Engineer: The target is a gamma-glutamylcyclotransferase AIG2-like domain-containing protein from Bacillales.

Target sequence: MVTLRVFVYGSLLPGQYNHGIAEPYIRSIVPGSVPGRLVEVTGQQYPALVRDEASARRQAVVRGCWLEVGFEGLAAMDALEDYCGIEESNDYIRVWTNDAFQAGLSGWVYLWESDRDCPPVLTDYWPEHRNQNKRG

Starting minibinder: QERRDMKLILQAILKFLDAKIFKKHADKFKAIDFDDDDKARESLKEFIEALLSDPDLSDDARIFLELVLEQLQ

Here is the predicted structure of the unmutated complex.
Amino acid sequence: MVTLRVFVYGSLLPGQYNHGIAEPYIRSIVPGSVPGRLVEVTGQQYPALVRDEASARRQAVVRGCWLEVGFEGLAAMDALEDYCGIEESNDYIRVWTNDAFQAGLSGWVYLWESDRDCPPVLTDYWPEHRNQNKRG
Amino acid sequence: QERRDMKLILQAILKFLDAKIFKKHADKFKAIDFDDDDKARESLKEFIEALLSDPDLSDDARIFLELVLEQLQ
């Protein structure tokens, strides 16, 4: 069985509302971090990981999880993220990346290359941001 | 079971290919025979190897295909 790793940082995280989409296909889960910063997608309840000049200058990292999945899991996550292929119209792109701190831990992540004028998430961990906003 | 896995792998590969790359290797893609598990695996490996030999393949596609090919050995 061929597997790969996908870094998740929002609604697909364990304990978040879309985790069940990937759960049947997960072989392992490892906590991790990747380069980037979070924004809150305007009018939605999920984040986007942004890699832009600001994130690079700040050496920003985002906490999340590496999911080891088979290709059914990749297909399910592509469908959730509306990823259709390199020449297609996509909301998120899917790129190769290394964990920020754990050598040899690498895989794929869905991200934006601009913040699209969305408000920044001030924490490095989406579930923490959601909990803070619920209290307000 | 294995045929379904090979089809899913192929579908994922196609998401990394622009039209120029696909057209150059279309004959090997068309030759993949999913009616025989051994032939399907071998044909898919040959398709991946042809793609990896193309200098126009994107860096991300190359990483993906090398990881897949390693696991199909």

All structures and binding outcomes here are predicted from modeled complexes, not measured.

The first step is F64M, in the binder's helix 4. How does it fare?

Analyst: It ranks lower than the starting design, which remains the current lead. The binder's Phe64 rests against the target's Phe71 and Trp108, and with methionine there is no reliable pose. Both side chains are hydrophobic, so this aromatic patch probably prefers a flat, rigid ring to a flexible chain.

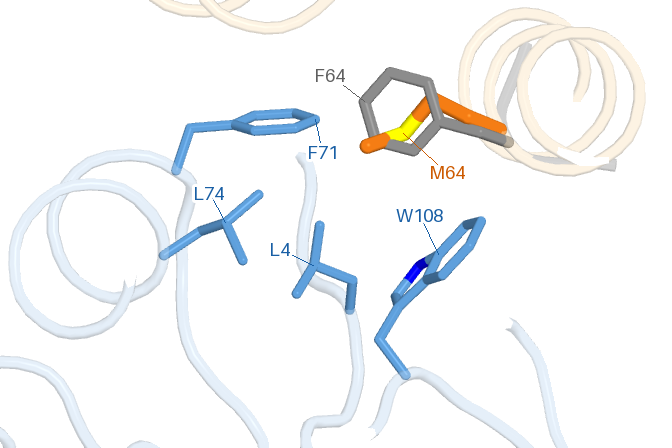
F64M, with the old side chain gray, the new one orange, and target residues Leu4, Phe71, Leu74 and Trp108 blue. Throughout, dashed lines are the polar contacts of just the one model drawn; only those that persist from model to model count as bonds in the text.

Engineer: What about I9L and F16Y in helix 1, with D18S in the following loop?

Analyst: That combination ranks worse. In the current lead, Ile9 touches target Val2 and Phe71, Phe16 meets target Trp108, and Asp18 lies beside the like-charged target Glu87. Serine should relieve that repulsion, but the variant cannot be placed with confidence, and no single swap can be blamed.

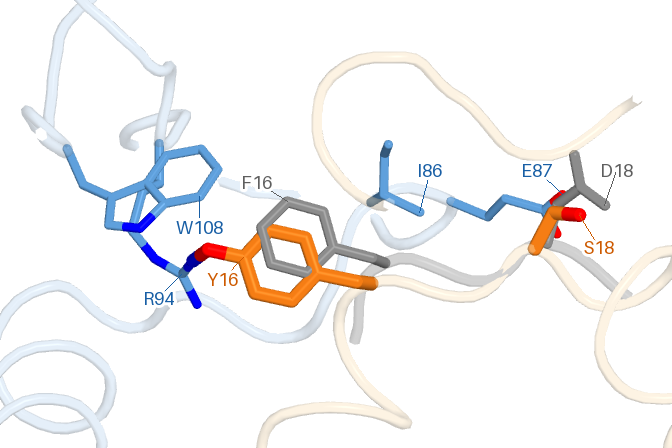
F16Y and D18S near target Ile86, Glu87, Arg94 and Trp108.

Engineer: And K15S, also in helix 1, together with F16Y and D18F?

Analyst: The calculation disfavors them. Binder Lys15 forms a salt bridge with target Asp78, lies along Cys84 and Gly85, and shares a backbone hydrogen bond with Ile86. Serine has neither its charge nor its reach, which may matter, though the new pose is uncertain and the other swaps could contribute.

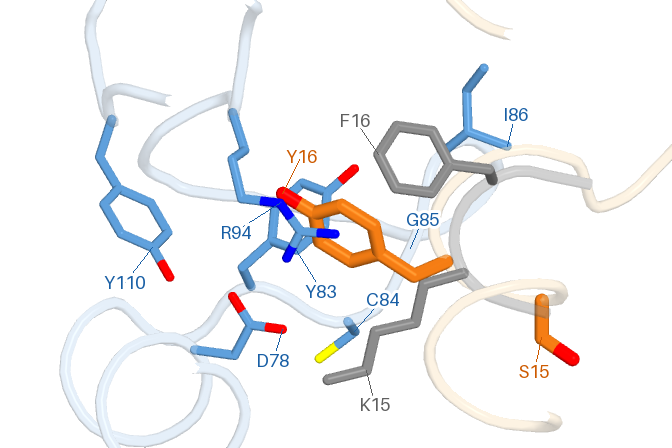
F16Y and K15S overlaid on the earlier pose, with target Asp78, Tyr83, Ile86 and Arg94.

Engineer: How does K15Q do alongside D60W and F64T in helix 4?

Analyst: It ranks below the current lead. Glutamine cannot keep the salt bridge, threonine removes the ring at binder position 64, and a bulky tryptophan replaces Asp60 against target Trp96. Any of these could hurt, and no dependable pose emerges to separate them.

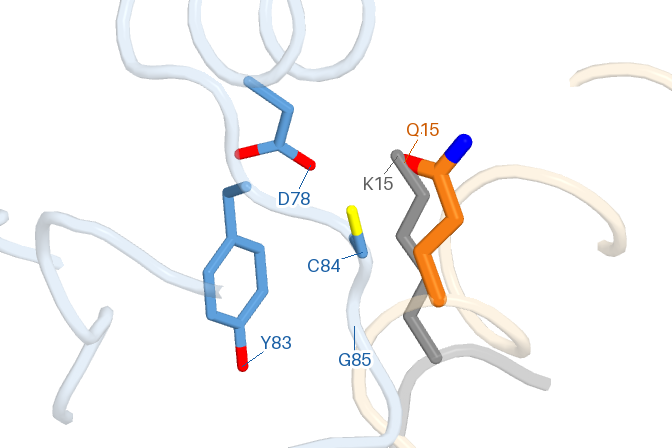
K15Q beside target Asp78, Tyr83, Cys84 and Gly85.

Engineer: What does K15H do by itself?

Analyst: It ranks lower, and the binder has no clear placement. This isolates position 15. Histidine is shorter than lysine and mostly neutral, so the likely cost is the charge pairing with target Asp78.

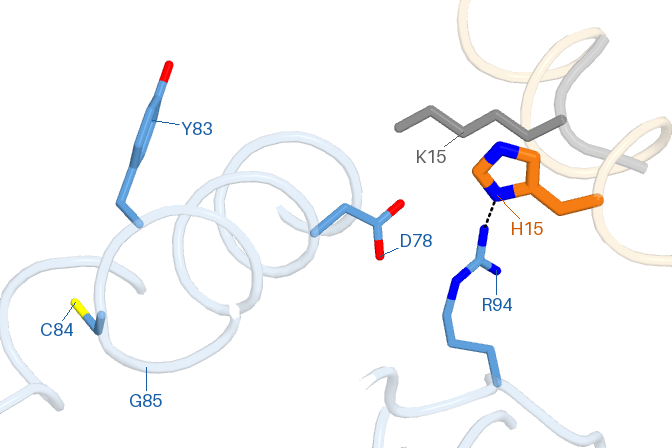
K15H with target Asp78, Tyr83, Cys84, Gly85 and Arg94.

Engineer: Suppose helix 4 takes I63M and Q71H.

Analyst: The pair ranks worse. Binder Ile63 leans on target Trp96, while binder Gln71 touches target Val2 and hydrogen bonds to the backbone of Thr3. A histidine ring may not reproduce that amide's geometry, but the modeled complex is too uncertain to show it or to clear the methionine.

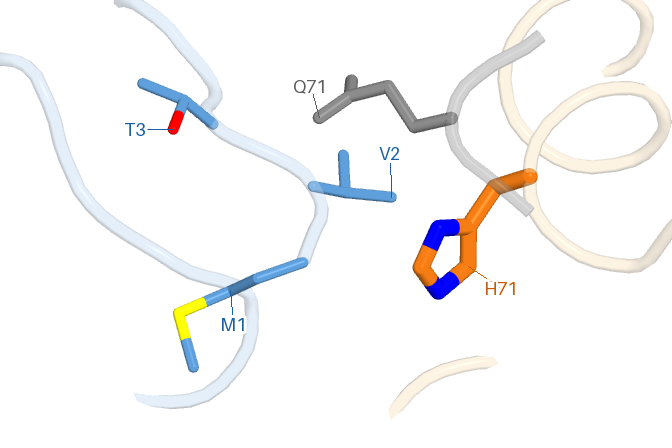
Q71H next to target Met1, Val2 and Thr3.

Engineer: What happens with I9F and K15R?

Analyst: They are disfavored, with no trustworthy pose. Arginine keeps the positive charge but presents a broader tip to target Asp78, and phenylalanine adds bulk where isoleucine meets target Val2 and Phe71. A poor fit at either site is plausible.

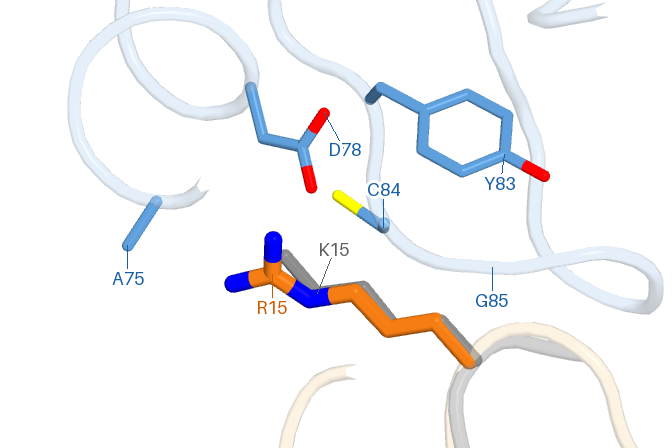
K15R superimposed on the earlier pose, near target Ala75, Asp78 and Tyr83.

Engineer: And K15N paired with L67V, in helix 4?

Analyst: This step ranks lower. Asparagine gives up the charge facing target Asp78, and valine shortens a leucine that reaches target Trp96. Both contacts could suffer, although the variant's position on the target is unresolved.

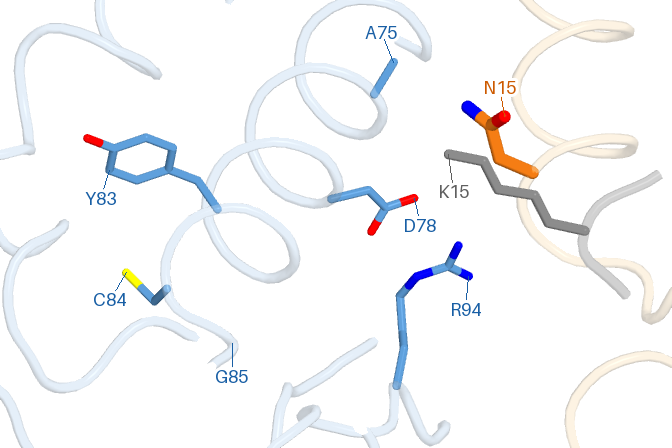
K15N among target Ala75, Asp78, Tyr83 and Arg94.

Engineer: How about D5G, early in helix 1, with F16M and D18V?

Analyst: The set ranks worse. It removes binder acids close to target Glu72 and Glu87, yet gives no convincing pose. Glycine tends to destabilize helices, and methionine changes the surface offered to target Trp108, so such costs might outweigh any relief from repulsion.

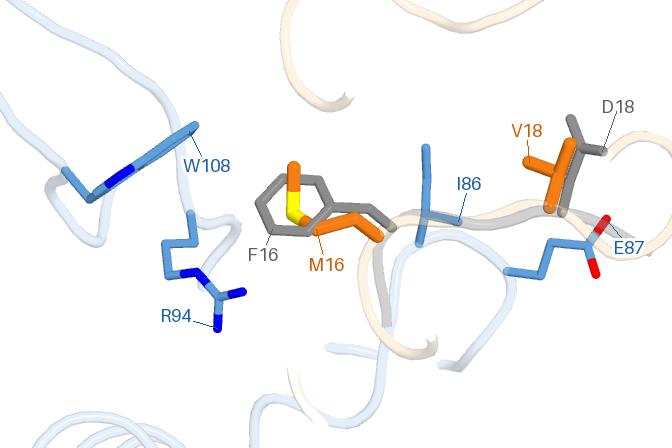
F16M and D18V laid onto the earlier pose, with target Ile86, Glu87, Arg94 and Trp108.

Engineer: What comes of K15W, D60W and F64M together?

Analyst: The calculation disfavors that variant and leaves its docking uncertain. F64M is already unfavorable alone. The tryptophans also put large rings where charged binder residues meet target Asp78 and Trp96, but their own effects cannot be separated out.

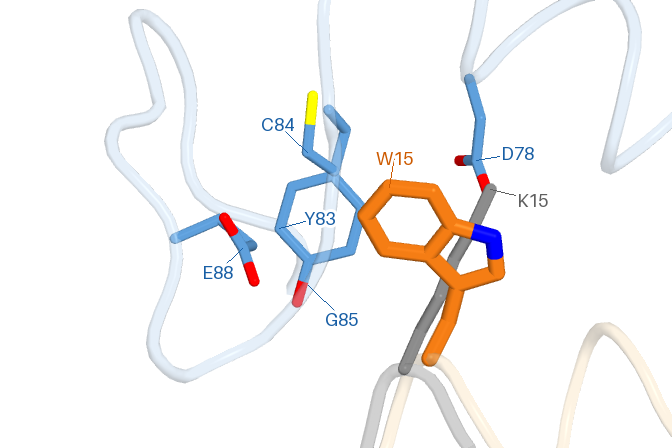
K15W placed on the earlier pose, beside target Asp78, Tyr83 and Glu88.

Engineer: Take R4E, L8N and K15N, all in helix 1.

Analyst: They rank lower. Binder Arg4 forms a salt bridge with target Glu72, and binder Leu8 lies against the same residue. The swaps turn that attraction into likely repulsion, make the leucine site polar and remove the partner of target Asp78. No firm pose results, perhaps because this acidic face suits a more positive helix.

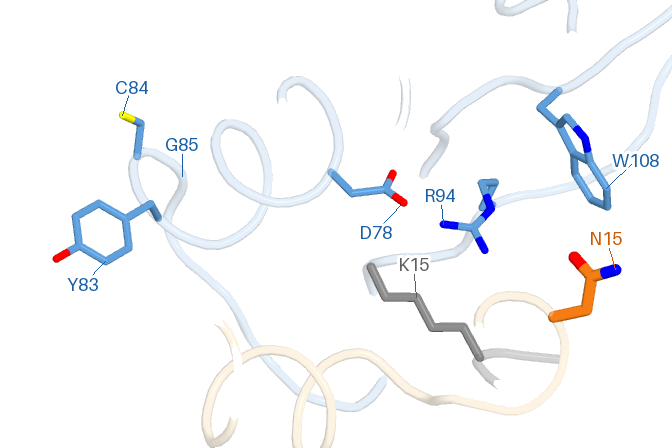
K15N with target Asp78, Tyr83, Arg94 and Trp108.

Engineer: What about Q71T and L72A, at the end of helix 4?

Analyst: They rank worse, so the starting design is still the current lead. Both original side chains cover target Val2, and the glutamine also bonds to the backbone of target Thr3. Smaller residues may fall short of these partners, though there is no reliable pose to confirm it.

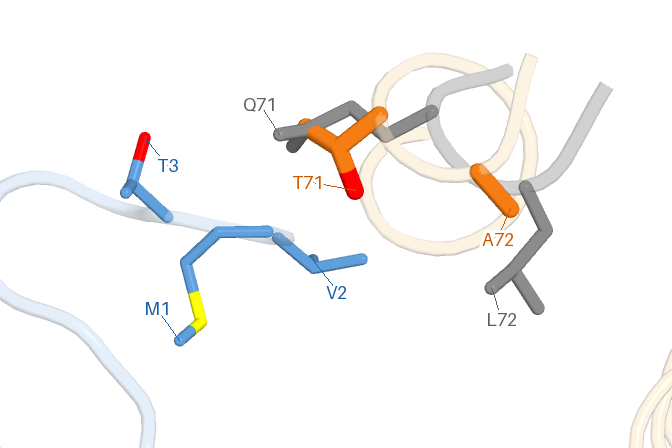
Q71T and L72A overlaid on the earlier pose, by target Met1, Val2 and Thr3.

Engineer: How does I63H do alone?

Analyst: It ranks far higher and becomes the current lead. Histidine sits against target Trp96, as isoleucine does, and the gains appear among its neighbors. Binder Asp60 now hydrogen bonds to the backbone of Trp96, binder Phe64 also reaches that tryptophan, and binder Leu67 picks up target Leu4. A flat, polar ring may suit the indole better than a branched chain does, letting helix 4 settle against the target's strands.

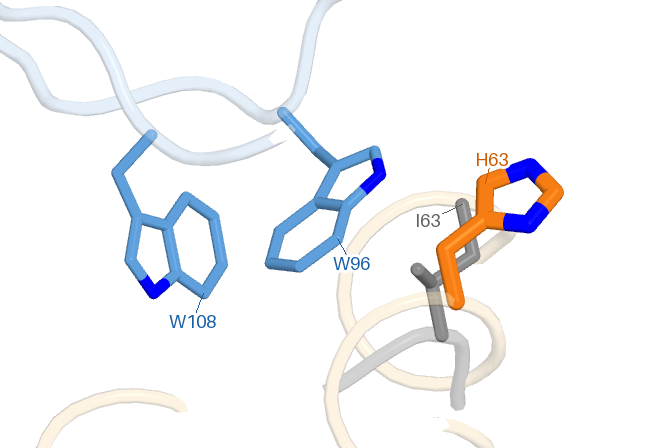
I63H beside target Trp96 and Trp108.

Engineer: On that background, what do L8V, A12V and F64L give?

Analyst: A design that ranks far lower. Binder Val8 still touches target Glu72, but position 12 in helix 1 moves from target Phe71 to Leu74 and Ala75. Binder Leu64 keeps target Phe71 and Trp108 while losing Trp96.

The whole pose shifts, breaking the salt bridges of binder Arg4 and Lys15 and parting Ile9 from target Val2. New contacts from binder Phe16 to target Leu74, and from binder Asp60 to target Arg94 and Trp108, do not compensate. Extra bulk at position 12 may push helix 1 aside, but that swap is not isolated.

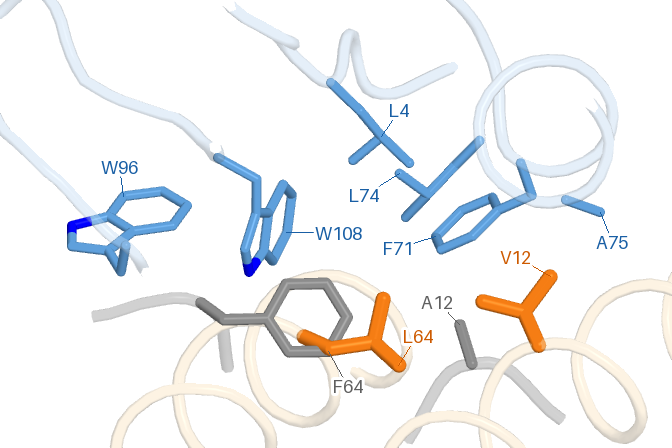
F64L and A12V with target Phe71, Leu74, Ala75, Trp96 and Trp108.

Engineer: And L17H in the loop after helix 1, plus V68I and Q71V in helix 4?

Analyst: They are strongly disfavored. In the current lead, Leu17 only grazes target Ile86, while Val68 and Gln71 both contact target Val2. Valine at 71 has no side-chain group to bond with target Thr3, and isoleucine at 68 might crowd the site. Without a credible pose, these remain guesses.

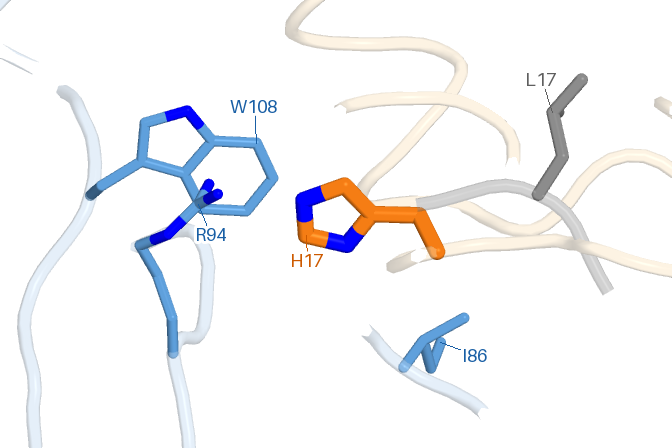
L17H superimposed on the earlier pose, near target Ile86, Arg94 and Trp108.

Engineer: What about A19K in helix 2, with the loop swap S58N?

Analyst: This step ranks better, and both swaps join I63H in the current lead. Binder Lys19 keeps alanine's backbone hydrogen bond to target Glu87. Binder Asn58 brushes target Ile86, where serine has no lasting contact. A positive charge near Glu87 could help, but no new salt bridge appears, and the contacts do not reveal which swap matters.

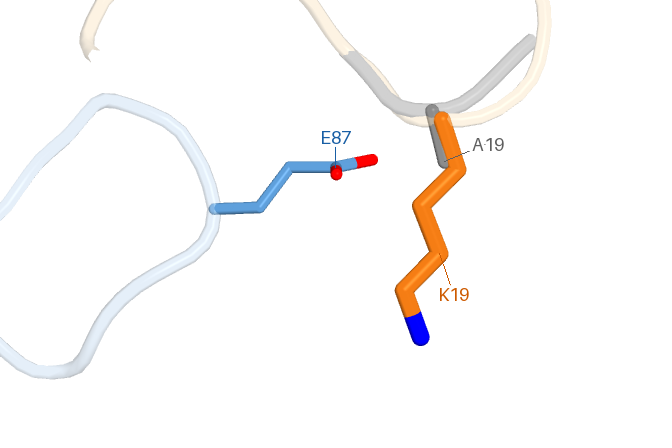
A19K next to target Glu87.

Engineer: How do I9V and F16T fare with E49K, in helix 3?

Analyst: The calculation favors them, and all three carry forward. Binder Val9 keeps target Phe71 but releases Val2. Binder Phe16, which by this stage touches target Tyr83, Ile86, Arg94 and Trp108, becomes a threonine touching only Trp108. Binder Leu72 also leaves Val2, and position 49 has no persistent target contact before or after.

Reduced packing does not readily explain a gain. Charge might, since binder Asp18 no longer holds its acid close to target Glu87, and E49K makes the binder more positive overall. No one swap can take the credit.

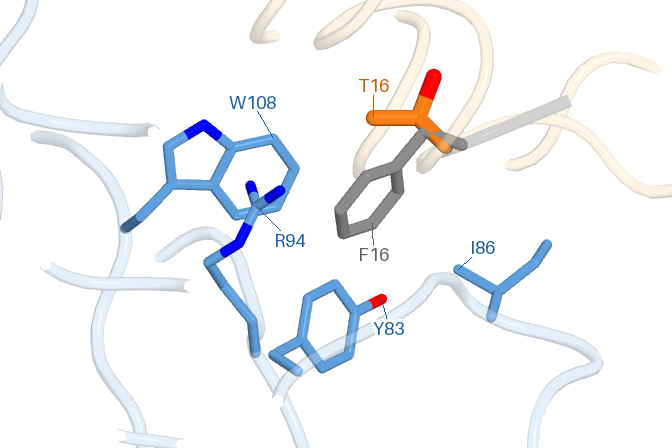
F16T among target Tyr83, Ile86, Arg94 and Trp108.

Engineer: What follows from F29I in helix 2, D36S in a loop, and D60L?

Analyst: That variant ranks far worse than the current lead. Binder positions 29 and 36 make no consistent target contact in either form. Binder Asp60 fits against target Val95, Trp96 and Trp108 and bonds to the Trp96 backbone. Leucine retains Val95 and Trp108 but loses both the packing and the bond with Trp96, a plausible cause even though binder Leu72 regains target Val2.

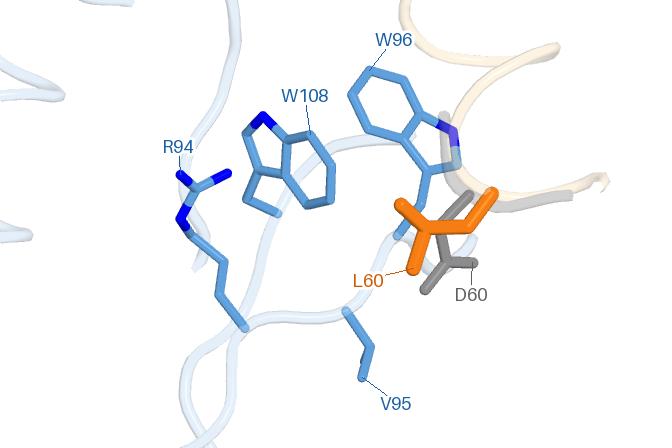
D60L with target Arg94, Val95, Trp96 and Trp108.

Engineer: And D60L with D18T instead?

Analyst: It ranks far lower, leaving the current lead in place. Binder Thr18 touches target Glu87 as aspartate does, while Leu60 again loses hold of target Trp96, and binder Val68 slips off target Val2. D60L never appears alone, but two large drops with different companions point to it. Probably the target's strand backbone needs a hydrogen-bonding partner, which leucine's side chain cannot be.

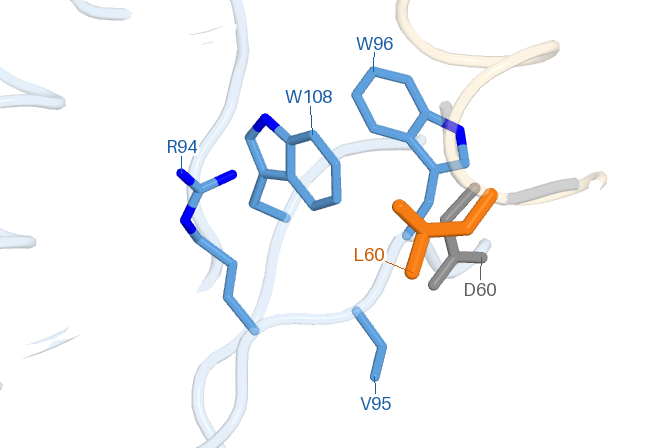
D60L beside target Arg94, Val95, Trp96 and Trp108.

Engineer: Which design ranks best overall?

Analyst: The one carrying I9V, F16T, A19K, E49K, S58N and I63H. It ranks far higher than the start, and its predicted interface is confident.

Its sequence is: QERRDMKLVLQAILKTLDKKIFKKHADKFKAIDFDDDDKARESLKEFIKALLSDPDLNDDARHFLELVLEQLQ

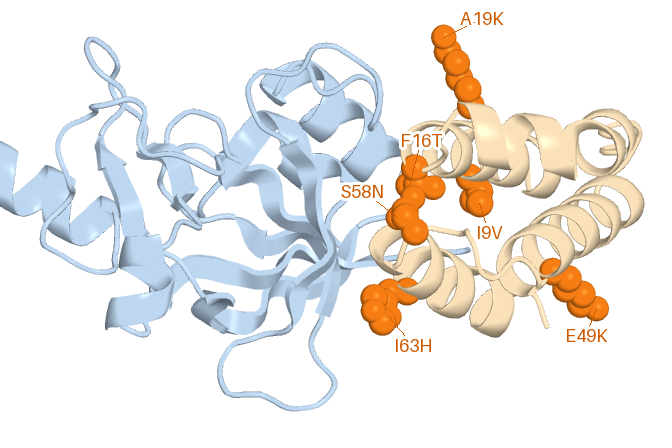
The whole final complex, with the target pale blue, the binder pale orange, and side chains that differ from the start as orange spheres.

Engineer: So what does this target want from a binder?

Analyst: The predictions favor two helices covering the target's aromatic patch of Phe71, Trp96 and Trp108, with polar anchors around it. On binder helix 4, the clearest preferences are histidine at 63 and phenylalanine at 64, each supported by a single swap. Aspartate at 60 appears to anchor that helix to the target's backbone. Binder Leu67 and Val68 supply hydrophobic packing and Gln71 another backbone bond, though their support comes from combined swaps.

On binder helix 1, the predictions favor lysine at 15, facing target Asp78. Binder Leu8, Val9 and a small Ala12 gather around target Phe71, and position 16 need not be aromatic, since threonine serves against target Trp108. Lysine at binder position 19 is compatible with the acidic rim at target Glu87.

The changes to avoid are replacing binder Lys15 or Phe64 and putting a hydrophobic residue at 60. More tentatively, the predictions disfavor added bulk at 9 or 12, an acid at 4 facing target Glu72, and the loss of glutamine at 71.